# Designing a minibinder against a Paenibacillus N-acetyltransferase domain

The target is an N-acetyltransferase domain-containing protein from Paenibacillus.

Target sequence: MQTALQYTIRLMTTEEEASSIRDFFLSRDSFDDQHYTPGEIEHFQYNPFVSLREPNYNFWYAVNEQNELIGACSVFENEQKTSGYNLDYIAVHKDYRKHGIASRLFDEMLDFVRLNGGRYVLAYTCDLPEYHSVQKLFIKRGFVGVGHVPDYYYIGEGRLTFLKRM

Starting binder: MTVNLTVGKLRLLAASGDEAEIRRVARQHLGPAAKSEDDIDAFYLVMIGGPTDDEFERLAAAESPAELLRTIRRLFTSEVRERARER

Modelled complex:
Amino acid sequence: MQTALQYTIRLMTTEEEASSIRDFFLSRDSFDDQHYTPGEIEHFQYNPFVSLREPNYNFWYAVNEQNELIGACSVFENEQKTSGYNLDYIAVHKDYRKHGIASRLFDEMLDFVRLNGGRYVLAYTCDLPEYHSVQKLFIKRGFVGVGHVPDYYYIGEGRLTFLKRM
Amino acid sequence: MTVNLTVGKLRLLAASGDEAEIRRVARQHLGPAAKSEDDIDAFYLVMIGGPTDDEFERLAAAESPAELLRTIRRLFTSEVRERARER
Repeated sequence: MQTALQYTIRLMTTEEEASSIRDFFLSRDSFDDQHYTPGEIEHFQYNPFVSLREPNYNFWYAVNEQNELIGACSVFENEQKTSGYNLDYIAVHKDYRKHGIASRLFDEMLDFVRLNGGRYVLAYTCDLPEYHSVQKLFIKRGFVGVGHVPDYYYIGEGRLTFLKRM
Repeated sequence: MTVNLTVGKLRLLAASGDEAEIRRVARQHLGPAAKSEDDIDAFYLVMIGGPTDDEFERLAAAESPAELLRTIRRLFTSEVRERARER
């Protein structure tokens, strides 16, 4: 395409939208993962629908001019309901990266957390090299690394924990 | 159709001031109950008019498009219209 990418960011509020986000997350175009854990598969299948019933659990998504879903992001309040937040997932369709979509999705998520008086956002990602772009995104957005659990997902695939204080 | 607009989502929409987004969500959730664009306009004007916490709770309590519409109509007052014009 010789023209600039046109897209919009939307708040997810319906089951039809939740189905579209589920299908995007489960697709081969969403994440850089070589494989998903059973927990991630469950999250992708159900979390968009769960969020429709939870007051502080939201999804946003990006659509192009053909109404195709090209990115999504979600965040939820911590289990203790103490105004701490967890970044659930963020992904941009691999053919649409480097257009600022992730940054705009992140901005929507952070604006929501601020609106609700959120104290912090926690984020997790894998420590493998293919996750360096997500790690860099977190660092650019003011997250700092606060933990590392070796072999958390599988042997050889550790978990990095990042924290942004609001 | 069951309406799934929590207080959290309603506050987010209202705070955004994003007319296109608010109208899009209004069409999704008022859909079969809305008789005209006037109903969508009313939803939008209520949102940008700055609902109180109690008003958000009343909106979130709606369990159907018809109930949501009735609540919007009860909240859609001359004061709300005036505040919305100032945005």

All structures and binding changes here are a computational model's predictions, not experimental observations.

## The binder's first helix and its neighbors

Q: In round 1, what is the predicted net effect on binding when the starting design is given G8P?

A: No appreciable net effect. In the binder's first helix, G8 only grazes target P55, whereas proline rests against it. Elsewhere, binder H29 loses its hydrogen bond to the backbone of target T13, so gain and loss may cancel. The starting design remains the running best.

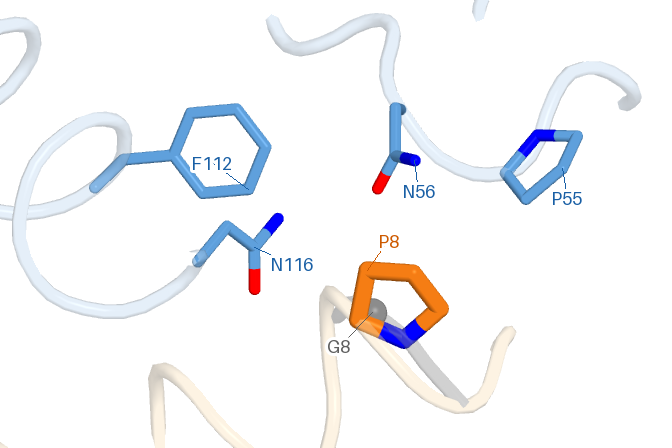
G8P beside target P55, N56, F112 and N116, with the old side chain gray, the new one orange and target residues blue. Dashes in these pictures mark polar contacts in a single prediction; the text follows the consensus of the predictions, so the two can differ.

Q: For round 2, true or false: L13Y changes predicted binding very little.

A: False; it deteriorates sharply. Binder L13, also in the first helix, packs against target L11. With tyrosine, the model finds no reliable placement for the binder, perhaps because a large ring overfills a space suited to leucine. L13 stays.

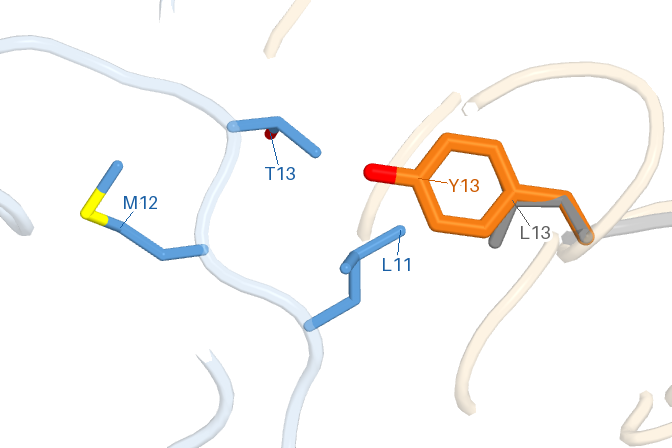
L13Y, overlaid on the earlier design's pose, with target L11, M12 and T13.

Q: Would L13F+E21R, in round 3, be a step backward?

A: Yes, predicted binding worsens greatly, and the binding arrangement becomes uncertain. Position 13 again receives a ring. Binder E21, in the second helix, normally lies against target R10 and hydrogen-bonds to the backbone of target L11, so arginine would put like charges together. Either mutation could be responsible, and neither is kept.

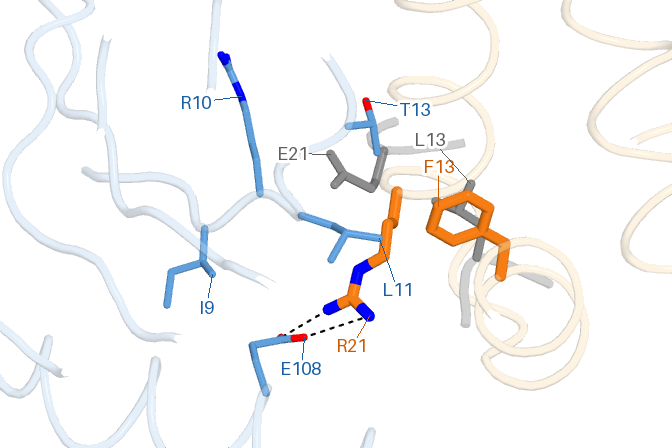
L13F+E21R with target I9, R10, L11, T13 and E108.

## Around target T13

Q: Up, down, or flat: how does H29T affect predicted binding in round 4?

A: Far down. Binder H29, in the second helix, packs on target T13 and hydrogen-bonds to both its side chain and its backbone. The variant cannot be placed with confidence. Threonine can form hydrogen bonds too, but its short, branched side chain may not reach these partners. H29 is retained.

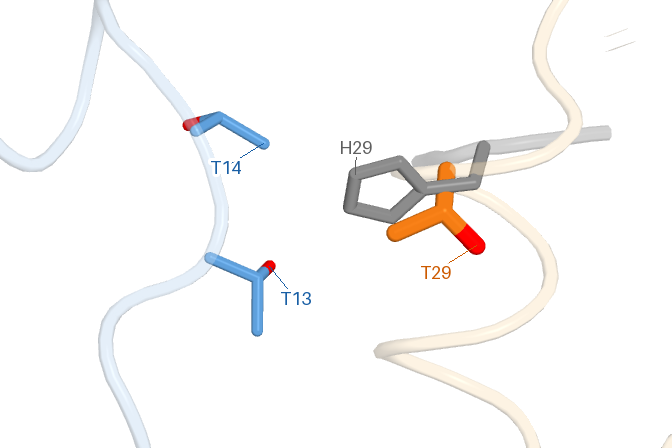
H29T with target T13 and T14.

## The patch at target W60 and F112

Q: What net effect is predicted when round 5 gives the running best L12Y?

A: A large net gain. Binder L12, in the first helix, sits against target L11, W60 and F112. Tyrosine preserves that packing and adds hydrogen bonds to target W60 and E108, while binder R11 gains one to target N116. The likely lesson is that a greasy patch with polar groups at its edge suits a ring tipped with a hydroxyl. L12Y joins the running best.

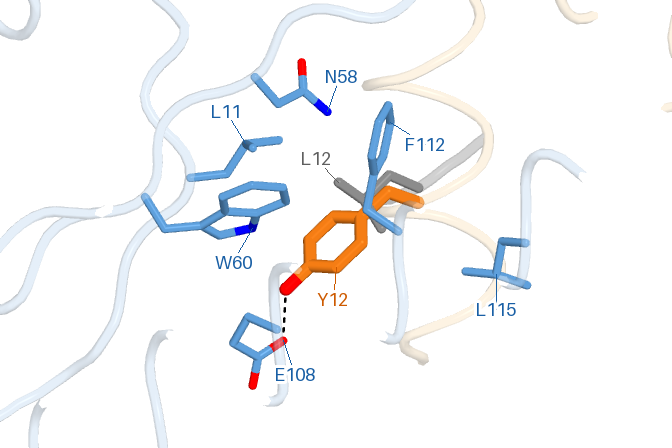
L12Y with target L11, N58, W60, E108, F112 and L115.

## Around target N58 and E17

Q: True or false for round 6: K9M+Q28M makes little difference to predicted binding.

A: False; it falls steeply. Binder K9, in the first helix, packs on target L11, T13 and N58 and hydrogen-bonds to N58. Methionine keeps the first two contacts but trades N58 for target L52. In the second helix, binder Q28 hydrogen-bonds to target T13 and E17, whereas methionine retains only its packing on target T14. Binder T6 also slips off target P55.

Both mutations preserve bulk while removing polar groups, which suggests that the hydrogen bonds matter, though their separate shares are unknown. Both are discarded.

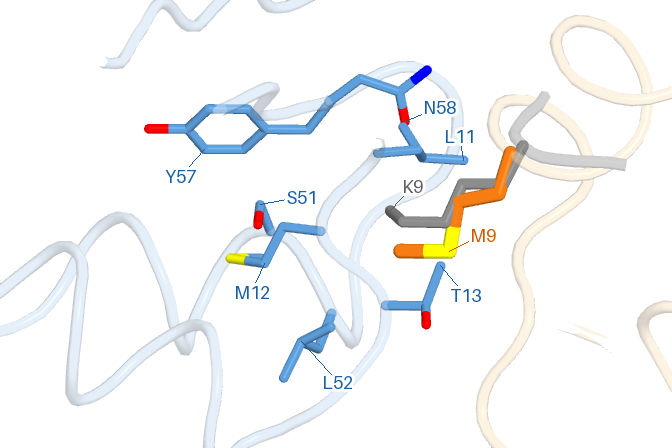
K9M with target L11, M12, T13, S51, L52, Y57 and N58.

## The binder's opening loop and the adjoining helices

Q: Is L5I+R11K a step backward in round 7?

A: Yes, predicted binding worsens. Binder L5, in the opening loop, packs on target T13, but isoleucine finds no lasting contact. Binder R11 hydrogen-bonds to target N116, while lysine merely brushes target L115. Binder Y12 picks up packing on L115, apparently too little to compensate. Even conservative swaps alter shape and reach, and this pair is dropped.

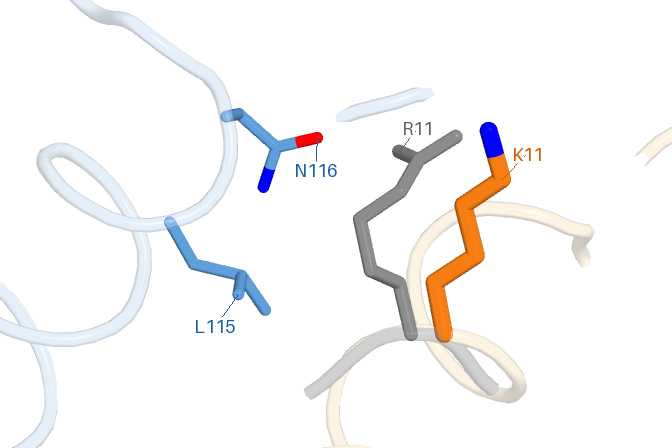
R11K with target L115 and N116.

Q: In round 8, does N4H+H29N send predicted binding up, down, or leave it flat?

A: Up. Binder N4, in the opening loop, hardly reaches target L52, whereas histidine packs against it. At binder position 29, asparagine keeps a hydrogen bond to target T13 but gives up histidine's packing and backbone bond. Binder T6 loses its contact with target P55.

The new packing on L52 may outweigh these losses, and asparagine's amide may reach T13 where threonine could not. Neither mutation is tested alone, so the credit belongs to the pair. Both enter the running best.

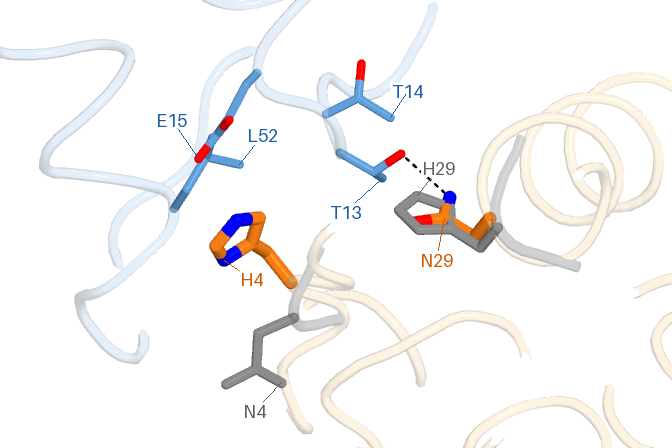
N4H+H29N with target T13, T14, E15 and L52.

Q: What is the predicted net effect of H4Q+L13K in round 9?

A: A large net loss, with no dependable bound structure. Glutamine removes the binder's ring that rests on target L52, and lysine brings a charge to the greasy contact with target L11. The pair does not isolate a cause, but all three replacements of binder L13 so far accompany steep declines. The running best is unchanged.

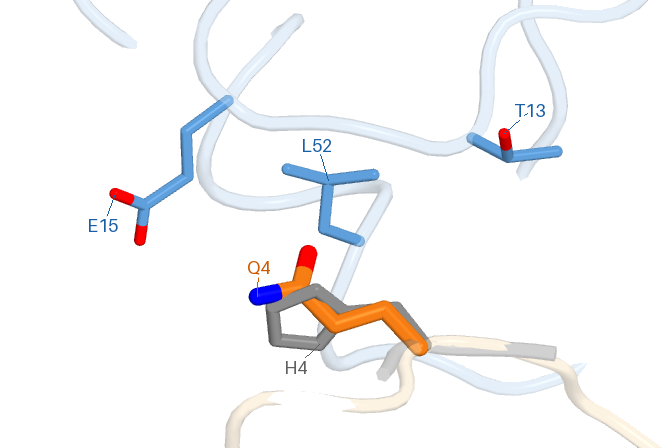
H4Q with target T13, E15 and L52.

Q: For round 10, true or false: L5N+N29V leaves predicted binding much as it is.

A: False; it deteriorates badly. Binder L5 packs on target T13 and binder N29 hydrogen-bonds to it, but neither replacement holds a consistent contact. Asparagine offers less greasy surface than leucine, and valine's side chain cannot hydrogen-bond. T13 seems to need both kinds of partner, each in its own place. Neither mutation is carried forward.

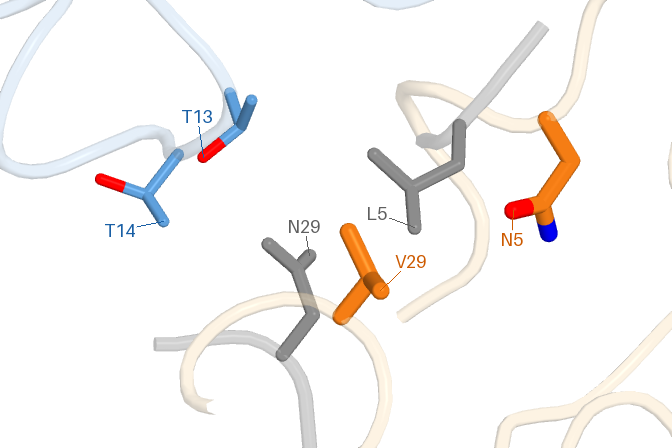
L5N+N29V with target T13 and T14.

## Around target L11

Q: Would Y12D set the binder back in round 11?

A: Yes, predicted binding worsens drastically, and the model can no longer settle on a complex. Binder Y12 covers target L11, W60 and F112 and hydrogen-bonds to W60 and E108. Aspartate is probably too small to cover this patch, and it would bring a negative charge toward E108. Y12 stays.

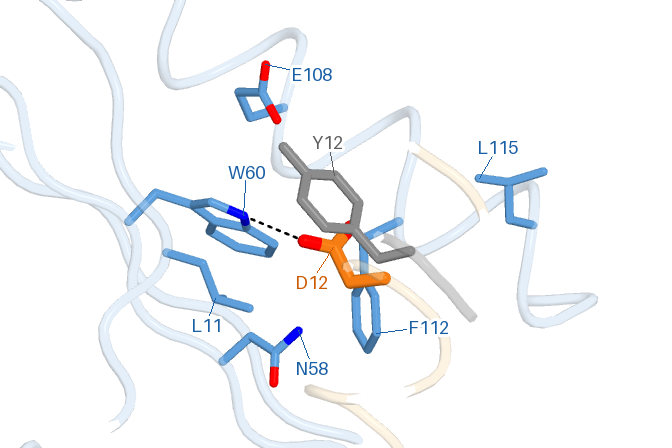
Y12D with target L11, N58, W60, E108, F112 and L115.

Q: Up, down, or flat: what does K9F do to predicted binding in round 12?

A: Sharply down, leaving the binder's position in doubt. Binder K9 lays its flexible chain along target L11, T13 and N58 and hydrogen-bonds to N58. Phenylalanine is rigid, wide and unable to make that bond. Together with the methionine variant, this suggests that the site wants a polar tip as well as packing. K9 is kept.

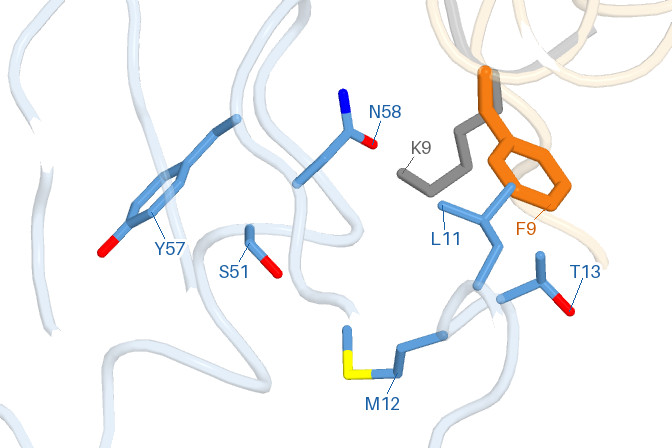
K9F, overlaid on the earlier design's pose, with target L11, M12, T13, S51, Y57 and N58.

Q: What net effect on binding is expected from E21D in round 13?

A: A net loss. Aspartate preserves binder E21's hydrogen bond to the backbone of target L11, but no longer packs on target R10. The charge is the same and the chain is one carbon shorter, so reach probably matters here. E21 remains.

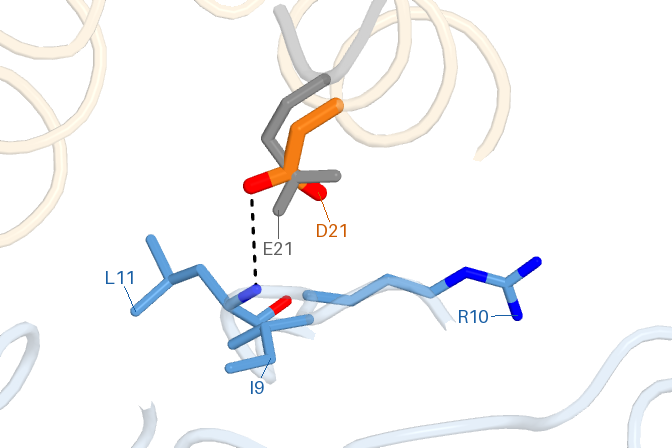
E21D with target I9, R10 and L11.

## The edge near target P55

Q: True or false: in round 14, G8P+E86R changes predicted binding very little.

A: True. In the running best, binder G8 lightly touches target N56, F112 and N116. Proline packs on target P55 and F112, and binder T6 regains P55. Binder position 86, in the sixth helix, has no stable target contact with either side chain. The contacts do not explain why the extra packing brings no benefit, and the pair is not adopted.

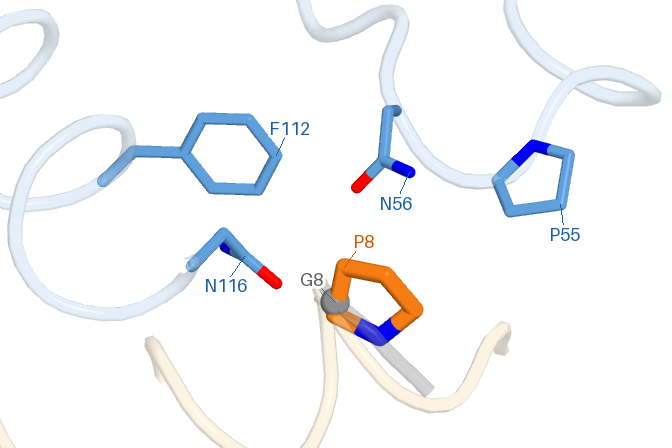
G8P with target P55, N56, F112 and N116.

Q: Would G8P+P32D be a step backward in round 15?

A: No, the prediction is more like standing still. Binder P8 now packs on target P55, F112 and N116, and binder T6 again meets P55. Binder position 32, in the second helix, makes no sustained contact as proline or aspartate. As in the other G8P rounds, a closer fit here brings no clear predicted gain, and the running best stands.

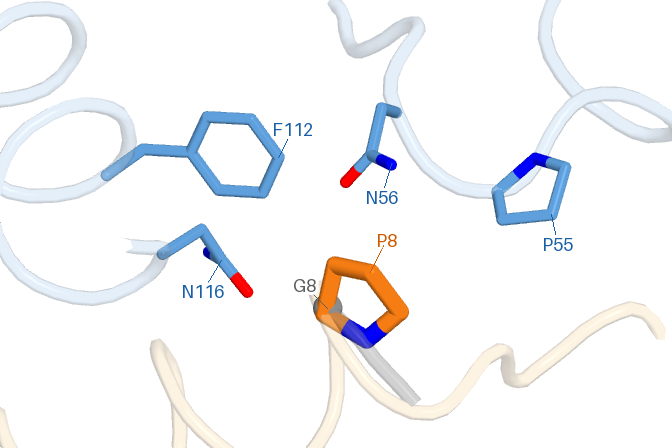
G8P with target P55, N56, F112 and N116.

## The whole interface

The overall best is the round 8 design, carrying N4H+L12Y+H29N. It is predicted to bind far better than the starting design, and its interface is modelled with confidence.

Final binder: MTVHLTVGKLRYLAASGDEAEIRRVARQNLGPAAKSEDDIDAFYLVMIGGPTDDEFERLAAAESPAELLRTIRRLFTSEVRERARER

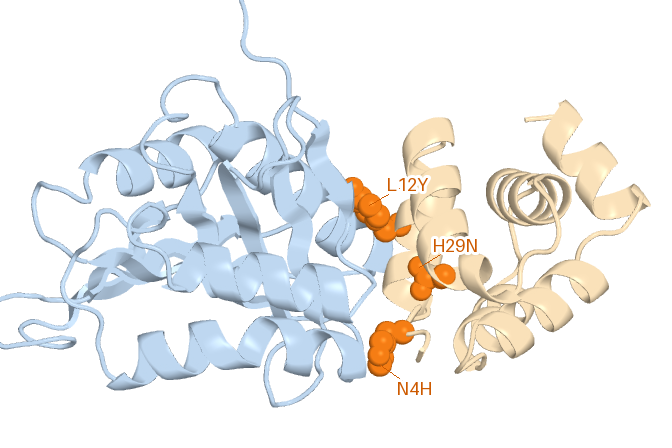
The final complex, with the target pale blue, the binder pale orange and side chains that differ from the start shown as orange spheres.

The predictions favor a binder whose first two helices gather around target L11 and T13. The clearest gain comes from tyrosine at binder position 12, covering target L11, W60 and F112 while hydrogen-bonding to W60 and E108. Beside it, they favor leucine at 13 against target L11, and a long, polar-tipped lysine at 9 for target N58. Glutamate at 21 has the length to meet both target R10 and the L11 backbone.

Support for other positions comes mostly from paired mutations. The favored binder has histidine at 4 on target L52, leucine at 5 on target T13, arginine at 11 for target N116, and amides at 28 and 29 that hydrogen-bond to T13. Binder A15, R24 and V25 also make contact, but are never varied.

The predictions argue against rings or a positive charge at binder position 13, aspartate at 12, nonpolar replacements at 9 or 28, short branched side chains at 29, and a shortened or reversed charge at 21. Proline at 8 is tolerated, but its extra packing offers no predicted advantage.